The target is bacterial holo-[acyl-carrier-protein] synthase.

Target sequence: MITGSGIDIVEIKRLQQAIERWGDAFLKKVFTDKELAYSQGKRYPLQHLAARFAAKEAVFKAFGTNPKLNFKDIEISNDSYGRPYCSIKENMSPILLSMSHSHEYAVASAIIQEKKR

Starting binder sequence: MLERLIRRVRRLVRRYDDPDLRRALRILEAIRRAGEPDADLSHVVNSAASVISRTDDPELIEALYEIVDEVLQ

Co-folded model of the target and the binder:
Amino acid sequence: MITGSGIDIVEIKRLQQAIERWGDAFLKKVFTDKELAYSQGKRYPLQHLAARFAAKEAVFKAFGTNPKLNFKDIEISNDSYGRPYCSIKENMSPILLSMSHSHEYAVASAIIQEKKR
Amino acid sequence: MLERLIRRVRRLVRRYDDPDLRRALRILEAIRRAGEPDADLSHVVNSAASVISRTDDPELIEALYEIVDEVLQ
């Protein structure tokens, strides 16, 4: 059973402007160290950061905007096949994540499923 | 700082009726009701950045920059 869903779209240029304005303070408030390191190792780091930002927001929305859930608690990673997945501390609900981007935008969707008994 | 943020975000919600700003306001109000003055407020930064990333309204962008400036200190 689906218990929640979320979607988000991010204009990459505006994320770049936010990073330029606030630097490390913004990056460390939004992204985990693992997410930053992953993106820095890519040919187009900003596209990967924007995809992660969209994914974190989509997941956050899918959980119904819980005030106890911090954005950094939602960590976006890639498996050995390059597929994105989401990790949340102490979360047992399956999260289905999909992401895509162009030169201008990143988009992500998240579906929260009921955990099995 | 929490009360000031609530007033500023509420004013923006009234003027622009943006769903991400409405969500941010609901979270801020929940934090106030829970009595958690040291809450992370990262959701304010994220919601503001999301709105900034998709609007062309210069007054809204500037207001959100000011809100994020205050939270990031």
């Amino acid at each position: 059973m689906i218990t929640g869903s979320g979607i988000d779209i991010v204009e990459i240029k505006r994320l770049q402007q936010a990073i330029e304005r606030w630097g490390d303070a913004f990056l460390k408030k939004v992204f985990t160290d693992k997410e930053l390191a992953y993106s820095q190792g890519k040919r187009y780091p900003l596209q990967h950061l924007a995809a992660r930002f969209a994914a974190k927001e989509a997941v956050f929305k899918a959980f119904g905007t819980n005030p106890k859930l911090n954005f950094k608690d939602i960590e976006i990673s890639n498996d050995s096949y390059g597929r994105p997945y989401c990790s949340i501390k102490e979360n047992m609900s399956p999260i289905l994540l999909s992401m895509s981007h162009s030169h201008e935008y990143a988009v992500a969707s998240a579906i929260i499923q009921e955990k099995k008994r | 700082m929490l009360e000031r943020l609530i007033r500023r975000v509420r004013r923006l919600v009234r003027r622009y009726d943006d769903p991400d700003l409405r969500r941010a306001l609901r979270i801020l109000e929940a934090i106030r009701r829970a009595g958690e003055p040291d809450a992370d407020l990262s959701h304010v930064v994220n919601s503001a950045a999301s709105v900034i990333s998709r609007t062309d309204d210069p007054e809204l962008i500037e207001a959100l920059y000011e809100i994020v400036d205050e939270v990031l200190q």

All structures and binding outcomes here are computed predictions, not measurements.

## Trial 1: A30E

It would seem that A30E leaves predicted affinity about where it was. The alanine in the binder's second helix rests against target P67, and glutamate does the same. Proline offers the new charge no partner. The starting binder remains the template, the best design so far, on which each new swap is made.

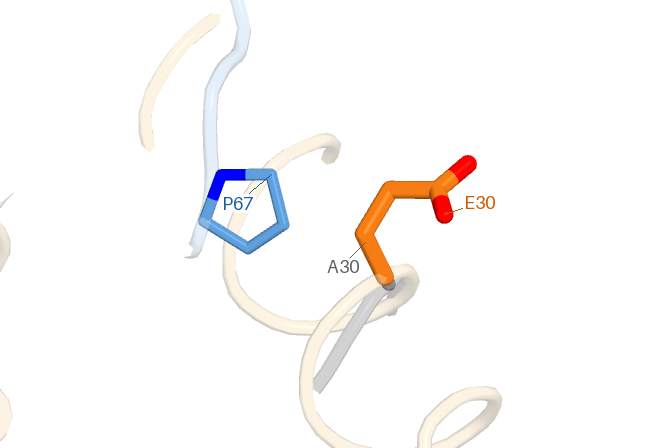
A30E beside target P67, with the old side chain in gray, the new one in orange and the target in blue. In every panel, a dashed line is a polar contact in that particular model; some don't hold up in repeat predictions, and the text doesn't count them.

## Trial 2: D17G+S53V

Following D17G+S53V, the complex shows improved predicted binding. In binder helix 3, S53 touches target V10 and shares a backbone hydrogen bond with target E11. Valine keeps both and also reaches target R14 and L15. The added nonpolar packing is a plausible cause, since binder loop position 17 makes no lasting contact either way, but the swaps are not tested separately. Both enter the template.

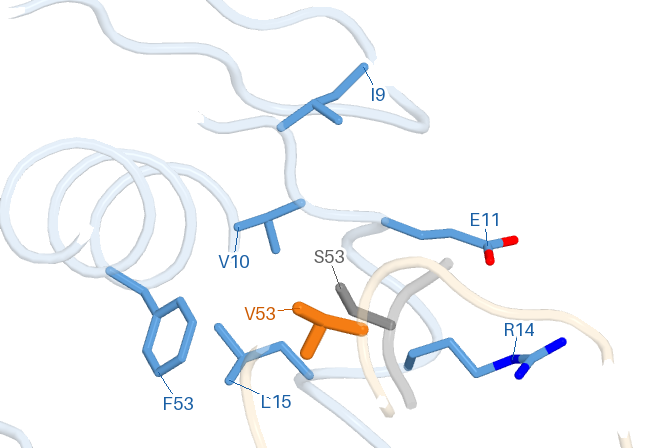
S53V among target I9, V10, E11, R14, L15 and F53.

## Trial 3: D69W

When D69W is modeled, the complex is destabilized. D69, in binder helix 4, forms a salt bridge with target R21 and a hydrogen bond with target W22. Tryptophan gives up both and only grazes W22. Binder E62 picks up a salt bridge to R21, apparently too little to compensate, and the template keeps D69.

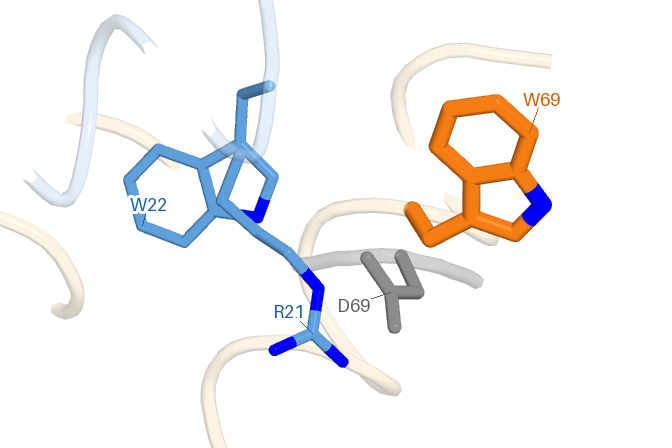
D69W beside target R21 and W22.

## Trial 4: R23E+R26Y

R23E+R26Y appears to leave computed affinity much as it was. In binder helix 2, position 23 trades a salt bridge with target E57 for contact with target F60 and a hydrogen bond to target T65, perhaps an even exchange. Binder position 26 just brushes T65 with either side chain. Neither swap is kept.

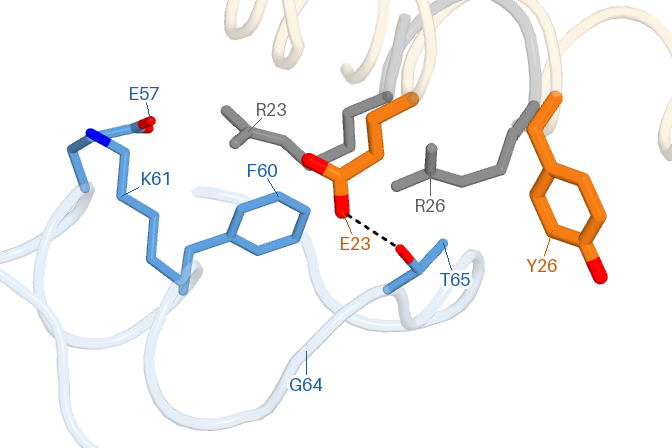
R23E+R26Y near target E57, F60, K61, G64 and T65.

## Trial 5: L72V

After L72V, predicted binding is impaired. L72, near the end of binder helix 4, lies against target W22, A25, F26 and K29. The shorter valine still reaches A25 and K29 but misses the aromatic rings, and binder D40 loses its salt bridge to K29. Length seems to matter here as well as hydrophobicity. Leucine stays.

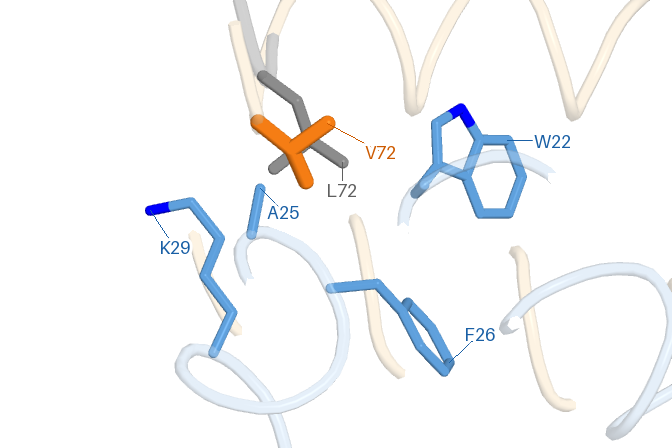
L72V with target W22, A25, F26 and K29.

## Trial 6: D20H+I27F

With D20H+I27F, the modeled complex is essentially unaffected. In binder helix 2, D20 sits near the like charge of target E57, and histidine replaces that pairing with a hydrogen bond. Meanwhile, binder F27 fails to hold the contacts isoleucine makes with target T65 and P67. Gain and loss may cancel, and the template is unchanged.

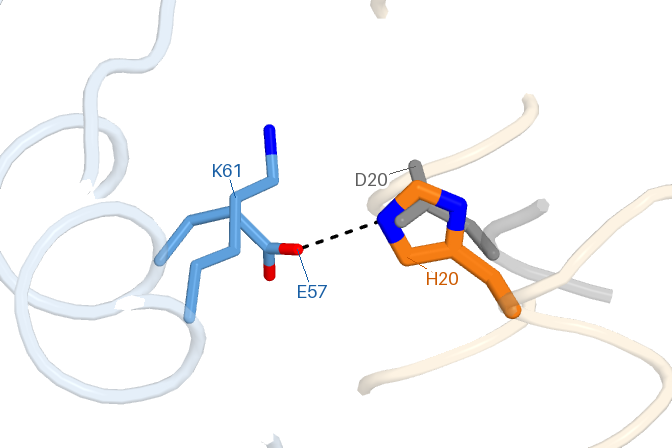
D20H beside target E57 and K61.

## Trial 7: I27R+D40L+T55I

It would seem that I27R+D40L+T55I leaves predicted affinity about the same. Binder position 27 shifts from target T65 and P67 to target F60 and T65. In the binder's loops, D40L removes a salt bridge to target K29, while T55I preserves a backbone hydrogen bond to target R14. Binder D20 gains a salt bridge to target K61, possibly offsetting the loss. None of these swaps is carried forward.

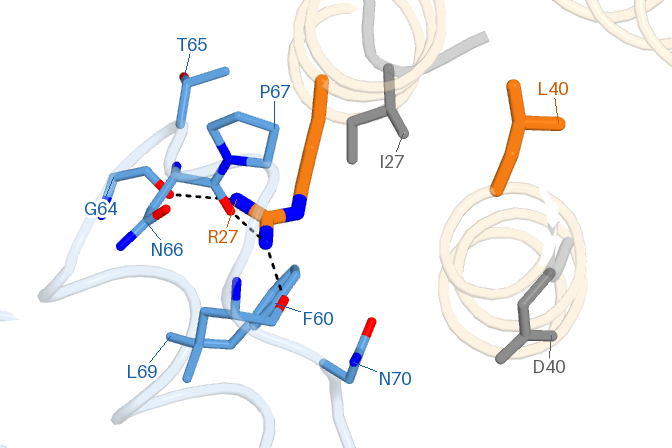
I27R+D40L with target F60, T65, P67, N70 and their neighbors.

## Trial 8: S50A

Following S50A, the complex shows stronger computed binding. The serine in binder helix 3 hydrogen-bonds to target E57, whereas alanine nestles against both E57 and target F53. A hydroxyl must shed water to enter an interface, so a plain methyl group may be the better bargain beside an aromatic ring. S50A joins the template.

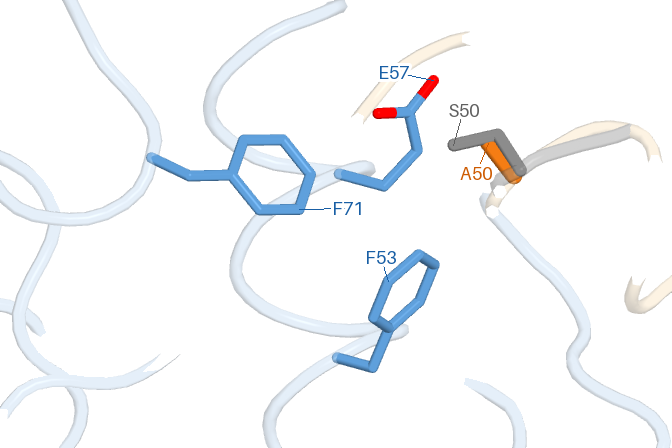
S50A with target F53, E57 and F71.

## Trial 9: I52W+V68Y

When I52W+V68Y is modeled, the complex is greatly destabilized. Binder I52 in helix 3 and V68 in helix 4 both lean on target W22. Larger rings could crowd that spot, but the variant cannot be placed reliably on the target, so its contacts are unknown and neither swap can be singled out. Both are dropped.

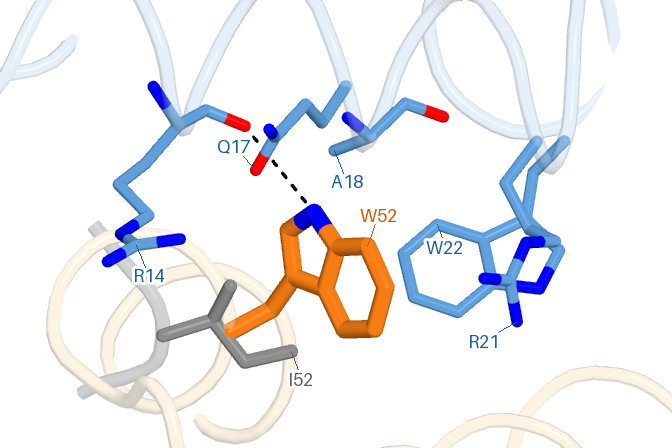
I52W with target R14, Q17, A18, R21 and W22.

## Trial 10: I52L+V53W+L72E

I52L+V53W+L72E leaves predicted affinity far lower. Binder L52 keeps isoleucine's contacts. Binder W53 reaches further, to target A18, F26 and F53, but loses the backbone hydrogen bond with target E11, while binder A49 and A50 lose contact with F26 and F53, respectively. Its bulk may be lifting helix 3 away.

Binder E72 gains a salt bridge to target K29 but abandons target W22, A25 and F26, echoing the packing lost with L72V. The template stays as it is.

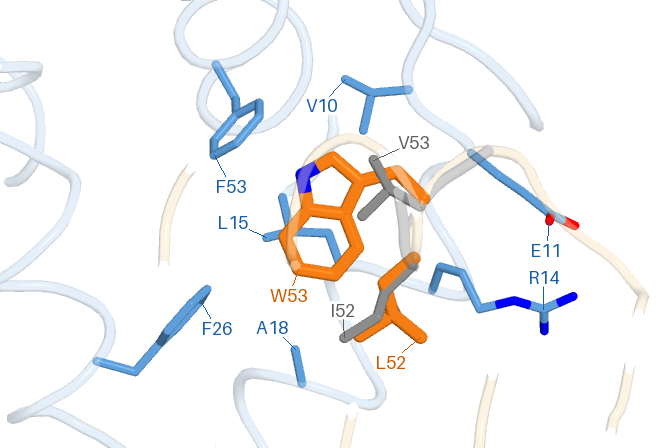
I52L+V53W among target V10, E11, R14, L15, A18, F26 and F53.

## Trial 11: I27R

Following I27R, the complex shows greatly improved predicted binding. Where the binder's isoleucine touches target T65, arginine extends along the target loop, lying against P67 and K68 and hydrogen-bonding to N70 and the backbone of P67 and L69. Its long side chain ends in hydrogen bond donors that suit exposed backbone carbonyls. Binder N46 also gains hydrogen bonds to the backbone of target K29 and F71.

The same swap makes no such network in trial 7, perhaps because of the accompanying swaps or the absence of S50A. This time it enters the template.

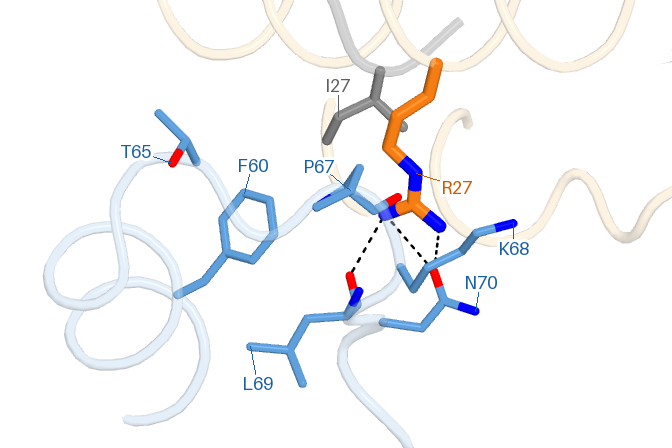
I27R with target F60, T65, P67, K68, L69 and N70.

## Trial 12: V45F+N46S+T55N

Modeling V45F+N46S+T55N gives a much less stable complex. In the template, binder V45 fits against target F26 and K29, binder N46 bonds to the target backbone, and binder T55 makes a backbone hydrogen bond to target R14. Phenylalanine may be too large and serine too short, but without a trustworthy structure for the variant, that is conjecture. The swaps are discarded.

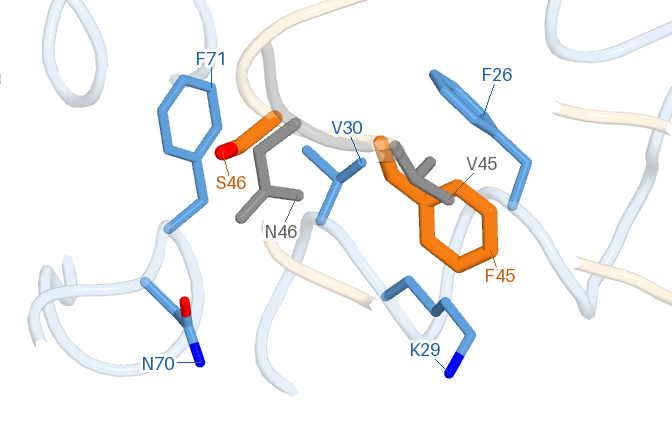
V45F+N46S, laid onto the template's pose, with target F26, K29, V30, N70 and F71.

## Trial 13: R27A+A49M+I52K

It would seem that R27A+A49M+I52K leaves computed affinity much lower. Binder A27 loses arginine's hydrogen bonds to the target loop. In binder helix 3, M49 touches target A18 in place of F26, and K52 gains a hydrogen bond to target Q17 but puts a positive charge near target R14. Any of the swaps could contribute, and none is kept.

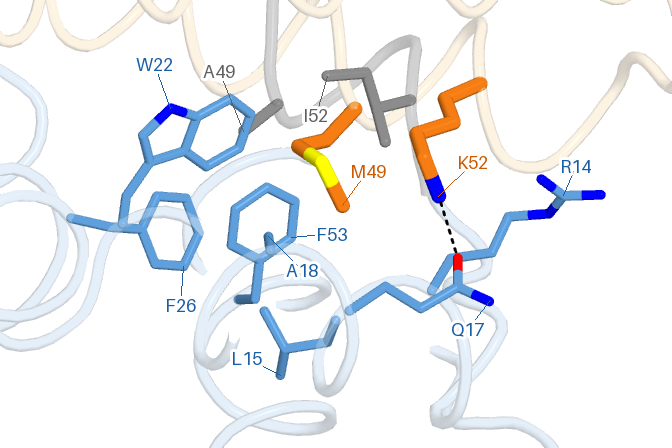
A49M+I52K among target R14, L15, Q17, A18, W22, F26 and F53.

## Trial 14: E62R

After E62R, predicted binding is essentially unchanged. Neither side chain at this position in binder helix 4 makes a lasting target contact, which probably explains why reversing the charge matters so little. The template keeps E62.

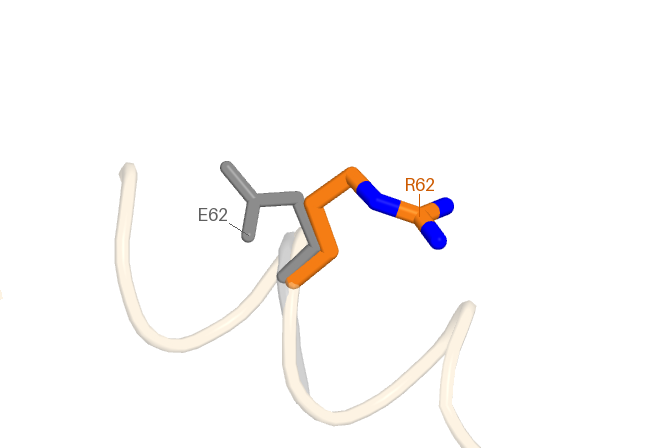
E62R, with no target residue close enough to be drawn.

## Trial 15: R23F+V45Y+D56Q

When R23F+V45Y+D56Q is modeled, the complex is strongly destabilized. Binder F23 keeps contact with target F60 and adds K61 and G64, but binder Y45 loses target F26. In a binder loop, D56Q reduces a salt bridge with target R14 to a hydrogen bond. Binder R27 also lets go of target K68 and N70. The scattered losses suggest a shifted fit, and the template is retained.

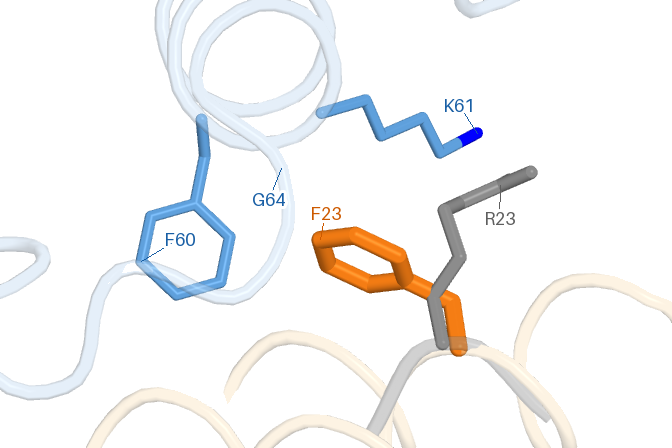
R23F near target F60, K61 and G64, with the old binder laid onto the new pose.

## Trial 16: R27I+V68I

R27I+V68I appears to leave predicted affinity far lower. Binder I27 touches only target F60, forfeiting the loop hydrogen bonds, and binder S42, V45 and N46 lose interactions with target K29. Binder position 68 still meets target W22. Given trial 11, losing arginine is the likelier cause, though V68I is not tested alone. Neither swap is kept.

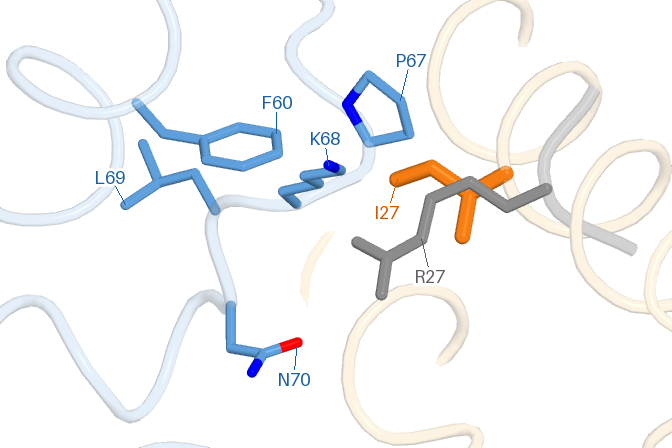
R27I with target F60, P67, K68, L69 and N70.

## Trial 17: H43F+S47A+I61R

Following H43F+S47A+I61R, the complex shows improved predicted binding. In binder helix 3, position 43 only skims target N70 and position 47 has no lasting contact, before or after. In binder helix 4, R61 touches target R14 as isoleucine does, but brings a like charge close, and binder T55 loses its backbone hydrogen bond to R14. These contacts do not explain the gain. All three swaps join the template.

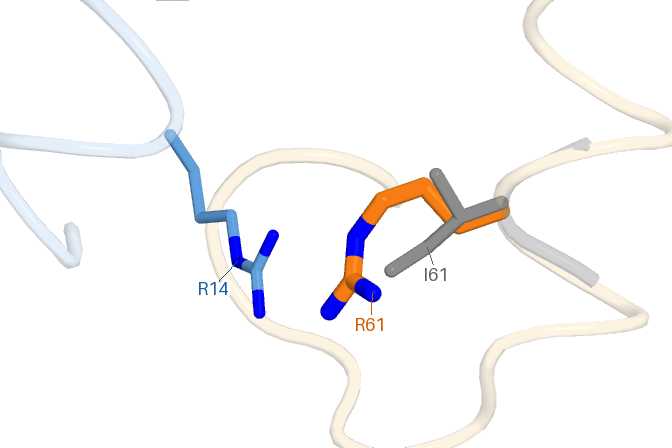
I61R beside target R14.

## The resulting design

The best design comes from trial 17 and carries D17G+I27R+H43F+S47A+S50A+S53V+I61R. It is predicted to bind far better than the starting binder, with a confidently modeled interface.

Final binder sequence: MLERLIRRVRRLVRRYGDPDLRRALRRLEAIRRAGEPDADLSFVVNAAAAVIVRTDDPELREALYEIVDEVLQ

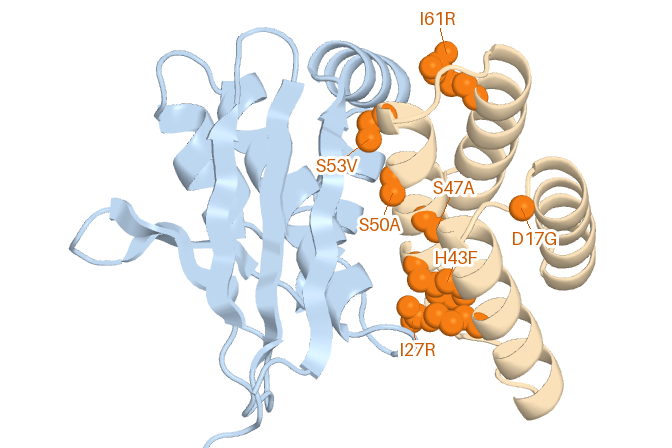
The whole final complex, with the target in pale blue, the binder in pale orange and side chains that differ from the start as orange spheres.

## What this target wants

The predictions favor arginine at binder position 27, placed to hydrogen-bond with the target loop from P67 to N70. This is the largest gain traced to a single swap. Binder S42 and N46 add further hydrogen bonds, to target K29 and, for N46, the backbone of target F71.

Along binder helix 3, the favored packing residues are compact and nonpolar: V45, A49 and A50 against the patch formed by target F26 and F53, and V53 against target V10 and L15, with its backbone bond to target E11 intact. Binder I52, Y65, V68 and L72 gather around target W22. Binder position 72 does better with leucine's reach than with valine, and position 69 with an aspartate that engages target R21 and W22.

The predictions argue against shortening binder L72, replacing D69 with tryptophan or giving up R27. Bulkier residues at binder positions 45, 49, 52 and 53 also look risky, although that evidence comes only from combined swaps. Overall, the models favor a close fit of modest nonpolar side chains against the target's aromatic rings, flanked by polar groups that reach their partners.